The target was a bacterial RNA-binding protein.

Target sequence: MRVSEFGFVRTPLRRELVDLILRGEKTAGAALLVDYESEGEELPPVGERSVLLDYHDEPVGVIETTEVQVVRAADVDEQFARDEGEGFESVADWRVAHERFFGLSTETYREFTGDPNWRFDDDSMVVCERFKLVRTL

Starting binder sequence: MEEYEYPSREQRRYFRKLLRAAHKKSGTPPIRISNEQLDSIIRYFRKLSRTRPHNRETFEEFYEYFSRVVPGFASTISKEDFIEVMEEFLR

Backbone model:
Amino acid sequence: MRVSEFGFVRTPLRRELVDLILRGEKTAGAALLVDYESEGEELPPVGERSVLLDYHDEPVGVIETTEVQVVRAADVDEQFARDEGEGFESVADWRVAHERFFGLSTETYREFTGDPNWRFDDDSMVVCERFKLVRTL
Amino acid sequence: MEEYEYPSREQRRYFRKLLRAAHKKSGTPPIRISNEQLDSIIRYFRKLSRTRPHNRETFEEFYEYFSRVVPGFASTISKEDFIEVMEEFLR
């Protein structure tokens, strides 16, 4: 019923990530806990199914959330980084990519938390989601 | 038909990050946007993207829609700053 989206429609990123999921190479993804808290959203429930949309916003699959863990950024392990399927060969590769991406929101998180020194760091809480492809469409 | 397109949490996060980047570029504090407003904006962007290329004219049209849905948006983020951020995020 819900859609699960990776990147924006008609972008190289969307095509790349969706292809990885369809090939079984991407089975994990990450967000910040603060993103859920700032919007008042609950964490994704295990067993939730969603429709996967391709480059053209056409349904191409169904995925199911299989695990959700909240860990410190420093505690993200190599297997999770590899299971994101995006070519991270180590947690260090994962960390560099995610520092750039999460860092775009530093000022907003400072306002939300009331901490003017907030930044994405080792103690930031990361929501680590695992999922599986249930079927193709 | 877009009835199965509940707002994805991923798309909401992407757009909120895009907006945060636009506010940073404009030097203005972020505007609170409801999930209902954001979902309307996401659906409109999908409609545009299916029929229009990702270019300045498309992003200008999207800016105008955004401004209609979110009161005060145009007062805090300029069209030029918005378009520059869209081009960066969608390249």

All structures and effects on binding described here were computed predictions, not measurements.

The first variant changed serine 8 to threonine, in the loop before the binder's first helix, and was predicted to be a better binder. Ser8 had rested against target Val3 and Glu5 and hydrogen bonded to Glu5, whereas Thr8 only grazed them. Elsewhere, binder Arg46 gained contact with target Phe8, and binder Arg9 moved away from the like charge of target Arg2, although hydrogen bonds to the target's Gly7 backbone were lost. The benefit may therefore have been indirect. This variant became the reference.

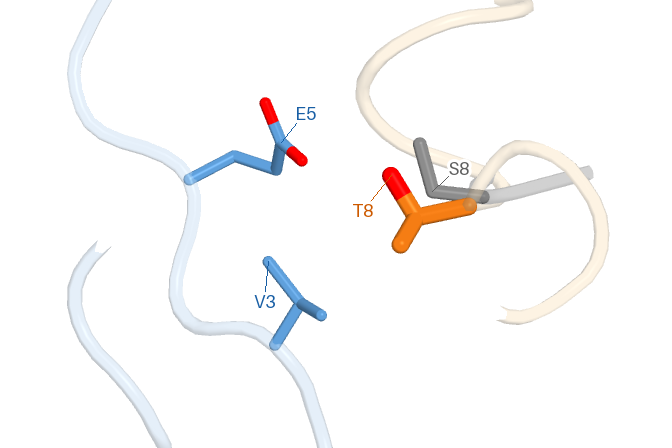
Serine 8 to threonine near target Val3 and Glu5, with the old binder laid onto the new pose, the old side chain gray, the new one orange and target residues blue. Dashes in these pictures mark polar contacts in a single prediction; the text counts only contacts that most of the models share.

For arginine 52 to methionine, in the binder loop after helix 2, the model indicated impaired binding. Arg52 had made a backbone hydrogen bond with target Arg10, and the variant could not be placed reliably on the target. Methionine could in principle have made the same bond, so that contact did not explain the loss. The reference kept Arg52.

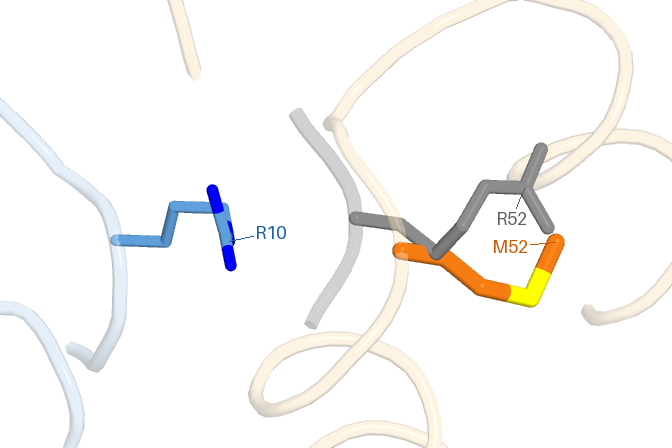
Arginine 52 to methionine, shown with target Arg10.

Predicted engagement of the target by the variant combining arginine 9 to histidine and arginine 46 to tyrosine waned sharply. In the reference, Arg9 on helix 1 had formed a salt bridge with target Glu39, while Arg46 on helix 2 had lain against target Phe8 and paired with Asp57. No dependable arrangement emerged for the variant. Removing positive charges opposite acidic residues was a plausible cause, but the two mutations could not be separated, and neither was kept.

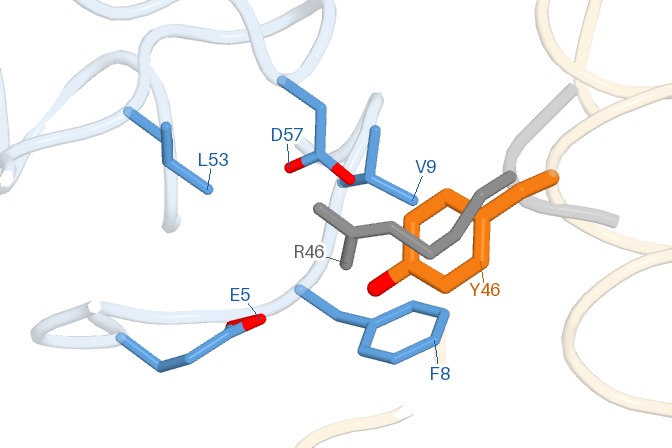
Arginine 46 to tyrosine among target Glu5, Phe8, Val9, Leu53 and Asp57.

In silico, the affinity of the arginine 46 to isoleucine variant fell far below that of the reference. Its position on the target was uncertain. Isoleucine offered hydrophobic surface, but its short, branched, uncharged side chain could not replace the salt bridge to target Asp57. This suggested that binder position 46 needed reach, positive charge or both, and the mutation was dropped.

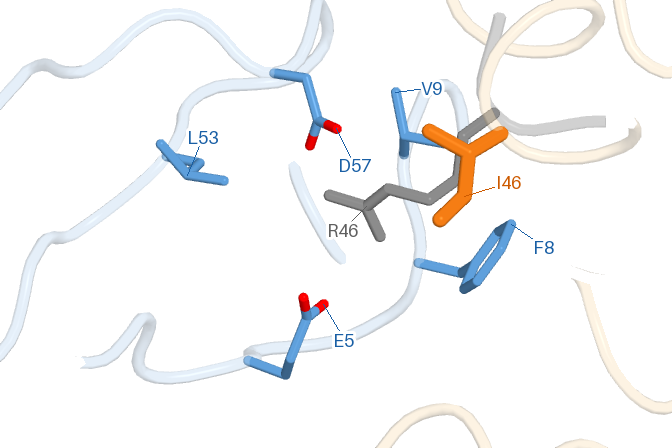
Arginine 46 to isoleucine, with target Glu5, Phe8, Val9, Leu53 and Asp57.

Phenylalanine 45 to tyrosine together with arginine 46 to lysine, both on binder helix 2, seemed to enhance predicted affinity greatly. Phe45 had touched only target Phe8. Tyr45 lay along Phe8, Val9 and Arg10 and hydrogen bonded to the backbone of Val9 and Arg10, as its added hydroxyl allowed. Lys46 preserved the salt bridge to target Asp57, exchanged contact with Phe8 for Val9, and made a backbone hydrogen bond with Arg10.

The binder also shifted, so that its Thr8 hydrogen bonded to target Glu5 and its Gln11 reached target Val9, while its Ser49 lost contact with that valine. Anchoring the target's backbone while retaining the charge pair probably helped, though neither mutation could be credited alone. Both entered the reference.

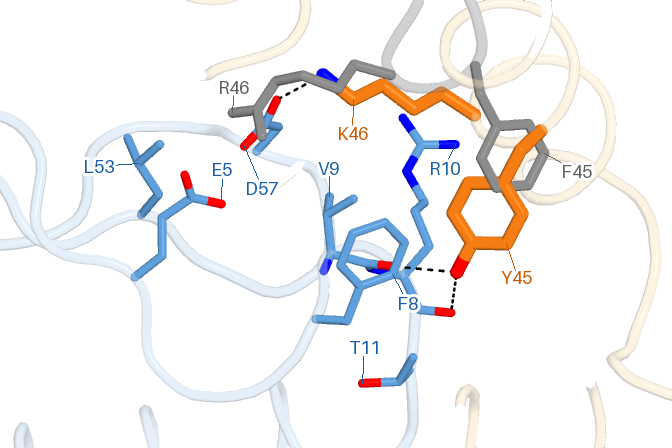
Phenylalanine 45 to tyrosine and arginine 46 to lysine, with target residues including Phe8, Val9, Arg10 and Asp57.

Threonine 8 to asparagine was predicted to give a much worse binder. In the new reference, Thr8 had sat against target Glu5 and hydrogen bonded to it, but with Asn8 the model found no convincing complex. Since both serine and threonine had been able to form this bond, a small hydroxyl side chain may have suited the site better than a longer amide. Thr8 stayed.

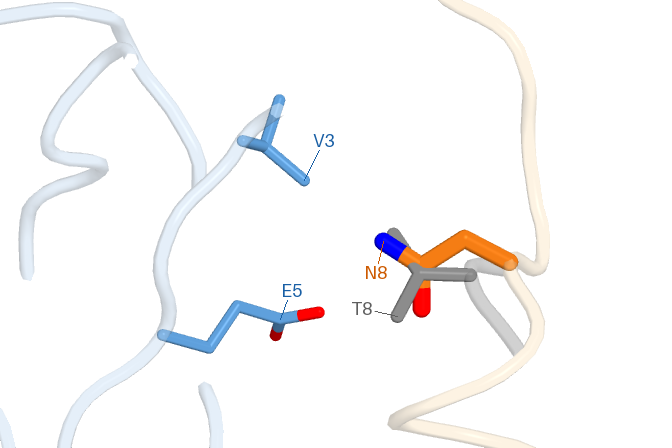
Threonine 8 to asparagine near target Val3 and Glu5, with the variant laid onto the earlier design's pose.

Model output for phenylalanine 89 to isoleucine with arginine 91 to leucine showed severely impaired binding. Phe89, on binder helix 4, had contacted target Leu104, and the binder's terminal Arg91 had lain against target Arg100 despite their like charges. The variant's placement was unreliable. Any relief of repulsion was apparently outweighed, perhaps by loss of the aromatic ring or of the arginine's contact. Both mutations were discarded.

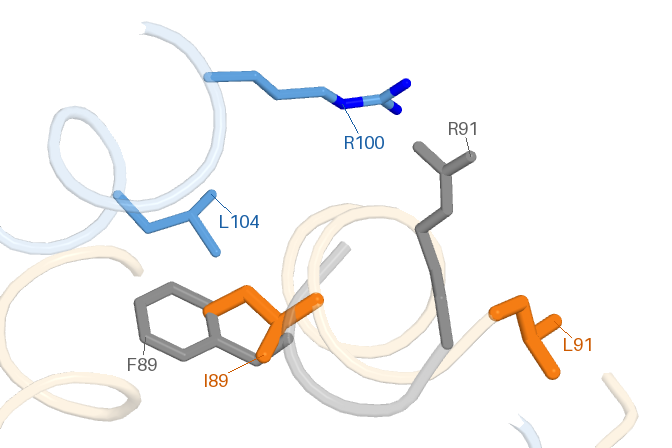
Phenylalanine 89 to isoleucine and arginine 91 to leucine near target Arg100 and Leu104, with the variant laid onto the earlier design's pose.

With lysine 17 to glycine and alanine 21 to valine, both on binder helix 1, modelled engagement weakened greatly. Lys17 had formed a salt bridge with target Asp35, hydrogen bonded to Tyr109 and run alongside Ser105 and Thr108, whereas Ala21 had only brushed target Leu104. No trustworthy complex was obtained. Glycine removed a well-connected side chain and may have loosened the helix, although the bulkier valine could also have contributed. The reference was unchanged.

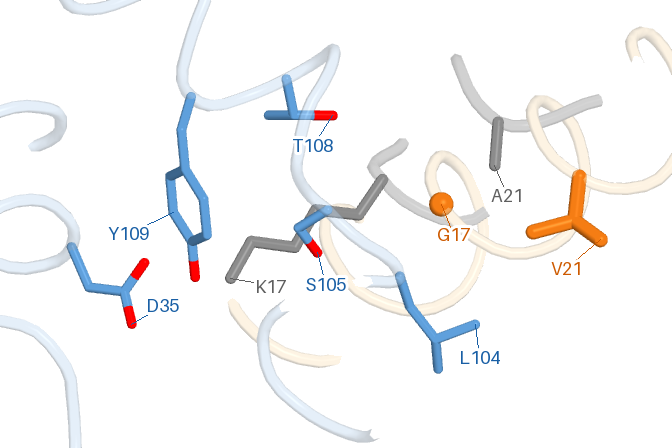
Lysine 17 to glycine and alanine 21 to valine, with target Asp35, Leu104, Ser105, Thr108 and Tyr109.

The computed affinity of the phenylalanine 15 to tryptophan variant declined steeply relative to the reference. Either ring, projecting from binder helix 1, met target Phe8. With tryptophan, however, the binder shifted, and its Gln11 lost contact with target Phe8 and Val9 and its hydrogen bond to Asp57. A new salt bridge from binder Arg13 to target Asp35 did not compensate. The larger indole probably displaced its neighbours, and Phe15 was retained.

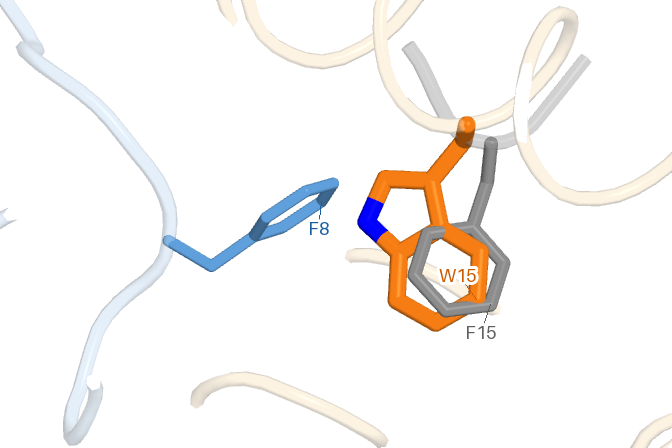
Phenylalanine 15 to tryptophan beside target Phe8.

Glutamate 10 to lysine, on binder helix 1, seemed to leave predicted affinity intact. Glu10 had been close to the like charge of target Glu5, and Lys10 made only glancing contact with target Glu5 and Glu41. The reversed charge suited these acidic neighbours in principle, but no salt bridge formed, which may explain the lack of benefit. The reference kept Glu10.

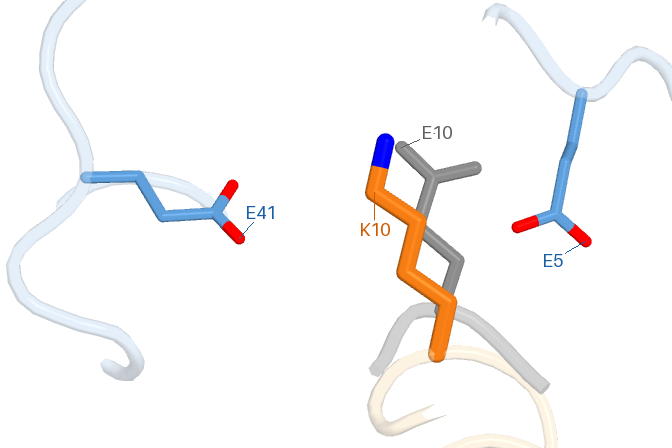
Glutamate 10 to lysine, shown with target Glu5 and Glu41.

Leucine 90 to tyrosine, on binder helix 4, gave what was expected to be a far weaker binder. Leu90 had nestled against target Phe8 and Thr11, and the tyrosine variant had no well-defined position on the target. A large, rigid ring with a polar tip may have fitted poorly where an aliphatic chain had sat. The mutation was not kept.

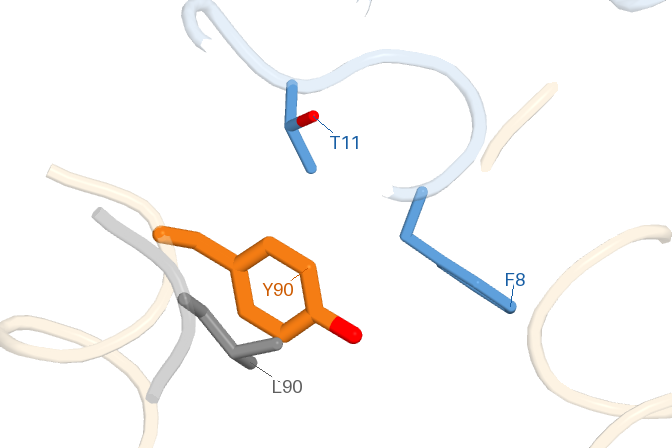
Leucine 90 to tyrosine beside target Phe8 and Thr11.

For glutamate 10 to asparagine with lysine 17 to arginine, the model reported strongly impaired binding. Asn10 gained a hydrogen bond to target Glu5, but Arg17 touched only target Ser105, losing the lysine's links to Asp35, Thr108 and Tyr109. The binder moved, and its Gln11 lost hydrogen bonds to target Glu5 and Asp57. Positive charge alone thus appeared insufficient to preserve the contacts of position 17, although the outcome could not be assigned to either mutation. Neither was carried forward.

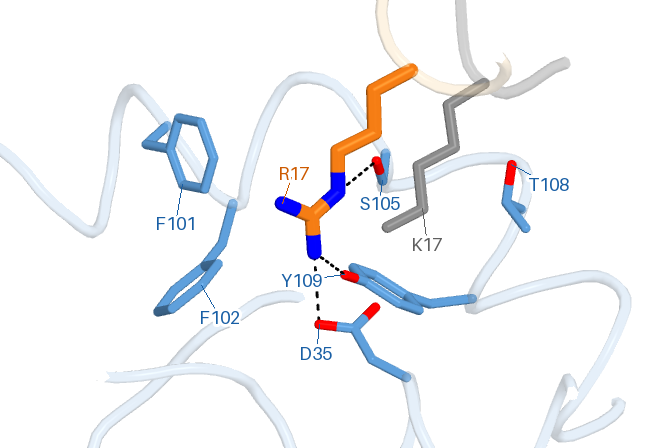
Lysine 17 to arginine among target Asp35, Phe101, Phe102, Ser105, Thr108 and Tyr109.

Predicted engagement by the leucine 90 to methionine variant intensified. Met90 contacted target Phe8 and Thr11 just as leucine had, and binder Lys46 lost its backbone hydrogen bond with target Arg10, so the contacts did not explain the gain. A flexible, unbranched hydrophobic chain may have conformed to this surface better than either leucine or tyrosine. This variant became the reference.

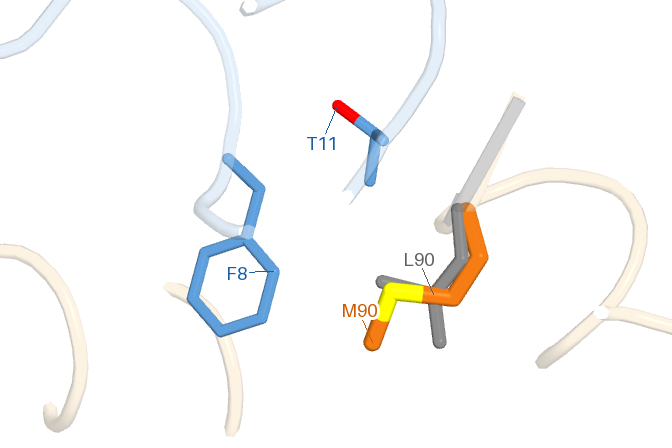
Leucine 90 to methionine beside target Phe8 and Thr11.

In silico, the affinity of the proline 29 to lysine variant was on par with the reference. Neither residue made lasting contact with the target from this binder loop, and the only addition elsewhere was binder Lys24 approaching the like charge of target Arg110. The position probably lay too far from the interface to matter much. Pro29 remained.

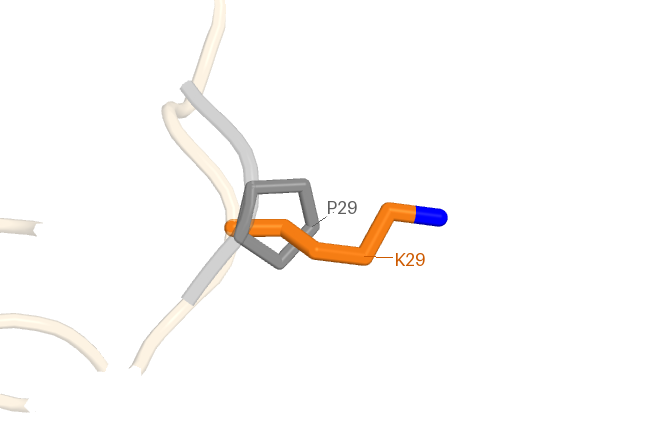
Proline 29 to lysine, with no target residue close enough to be drawn.

Methionine 90 to glutamate seemed to diminish predicted affinity greatly. Met90 had lain against target Phe8 and Thr11, and the model could not settle on a placement for the variant. Burying a carboxylate against a phenyl ring would be costly without a compensating partner. Together with the tyrosine result, this pointed to a preference for a nonpolar, non-aromatic side chain, and Met90 was kept.

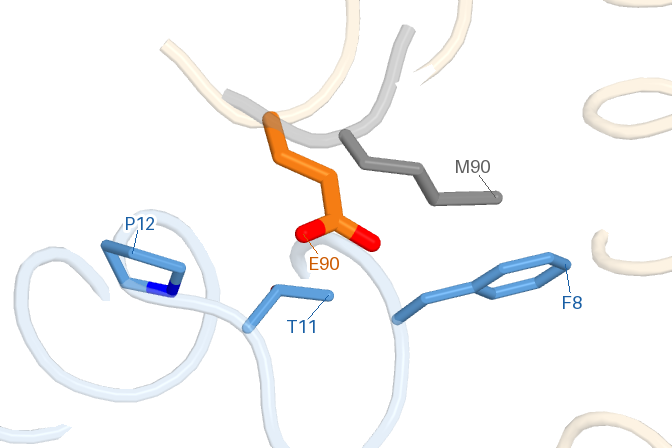
Methionine 90 to glutamate near target Phe8, Thr11 and Pro12.

Tyrosine 14 to aspartate, on binder helix 1, was predicted to make a worse binder. Asp14 still touched target Phe8, as Tyr14 had, but binder Gln11 lost its contact with that ring, and binder Lys46 left target Val9 for contact with Arg10 and Asp57. A short, charged side chain was probably a poorer partner for the target's phenylalanine than a broad aromatic one. The reference retained Tyr14.

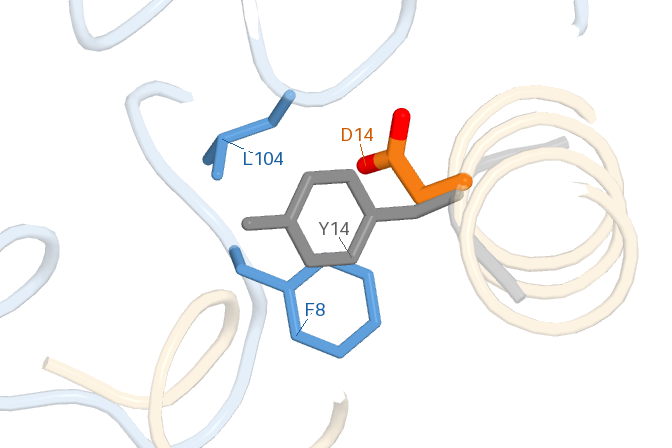
Tyrosine 14 to aspartate, shown with target Phe8 and Leu104.

Model output for serine 49 to valine, on binder helix 2, indicated heavily impaired binding. Both residues contacted target Arg10. One helical turn away, however, binder Tyr45 lost its contact with target Val9 and its hydrogen bond to that residue's backbone, and binder Arg20 no longer rested against target Glu111. The branched valine may have disturbed the seating of the nearby tyrosine. Ser49 stayed.

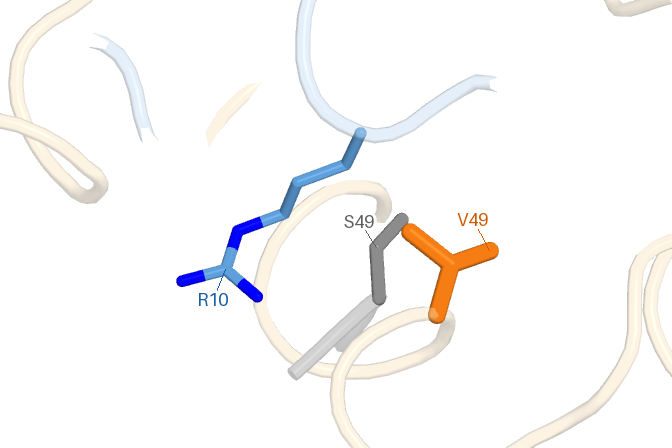
Serine 49 to valine beside target Arg10.

Modelled engagement by the variant pairing arginine 20 to aspartate with serine 49 to valine dropped far below that of the reference. Arg20, on binder helix 1, had formed a salt bridge with target Glu111, whereas Asp20 lay against target Glu107 and hydrogen bonded to Thr108. Val49 made a backbone hydrogen bond with target Arg10 in place of the serine's packing. The binder shifted, breaking the links from its Lys17 to target Asp35 and from its Gln11 to target Asp57. Because the valine alone had already been very unfavorable, the aspartate's own effect remained unresolved. Neither was kept.

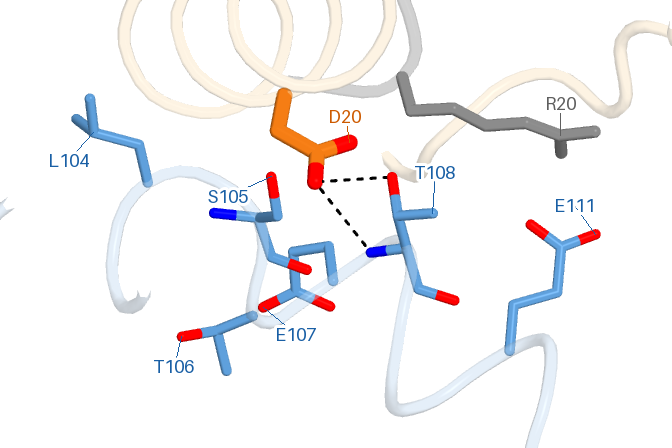
Arginine 20 to aspartate, with target residues including Glu107, Thr108 and Glu111.

The best design overall carried serine 8 to threonine, phenylalanine 45 to tyrosine, arginine 46 to lysine and leucine 90 to methionine. It was predicted to bind far better than the starting design, with a confidently modelled interface.

Final binder sequence: MEEYEYPTREQRRYFRKLLRAAHKKSGTPPIRISNEQLDSIIRYYKKLSRTRPHNRETFEEFYEYFSRVVPGFASTISKEDFIEVMEEFMR

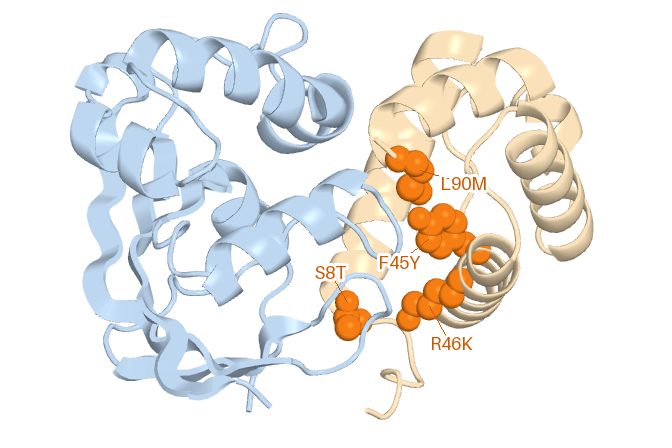
The whole final complex, with the target pale blue, the binder pale orange and the side chains that differ from the start as orange spheres.

Taken together, the predictions favored a closely fitted, largely nonpolar surface around target Phe8, built from binder Tyr14, Phe15, Tyr45 and a flexible Met90. On helix 2 they favored the pairing of Tyr45, which hydrogen bonded to the backbone of target Val9 and Arg10, with a long, positive Lys46 facing target Asp57, and a small Ser49 nearby. Polar contacts surrounded this core: binder Thr8 and Gln11 bonded to target Glu5, Gln11 also reached target Asp57, and binder Lys17 and Arg20 paired with target Asp35 and Glu111, respectively, though neither of those two binder positions was mutated alone.

The predictions disfavored added bulk or branching in the form of binder Trp15, Val49 or Tyr90, acidic residues at positions 14 and 90 beside target Phe8, asparagine at position 8, and hydrophobic replacements for the positive residues at 46 and 52. Introducing lysine at binder position 10 or 29, where it found no firm partner, brought no predicted gain.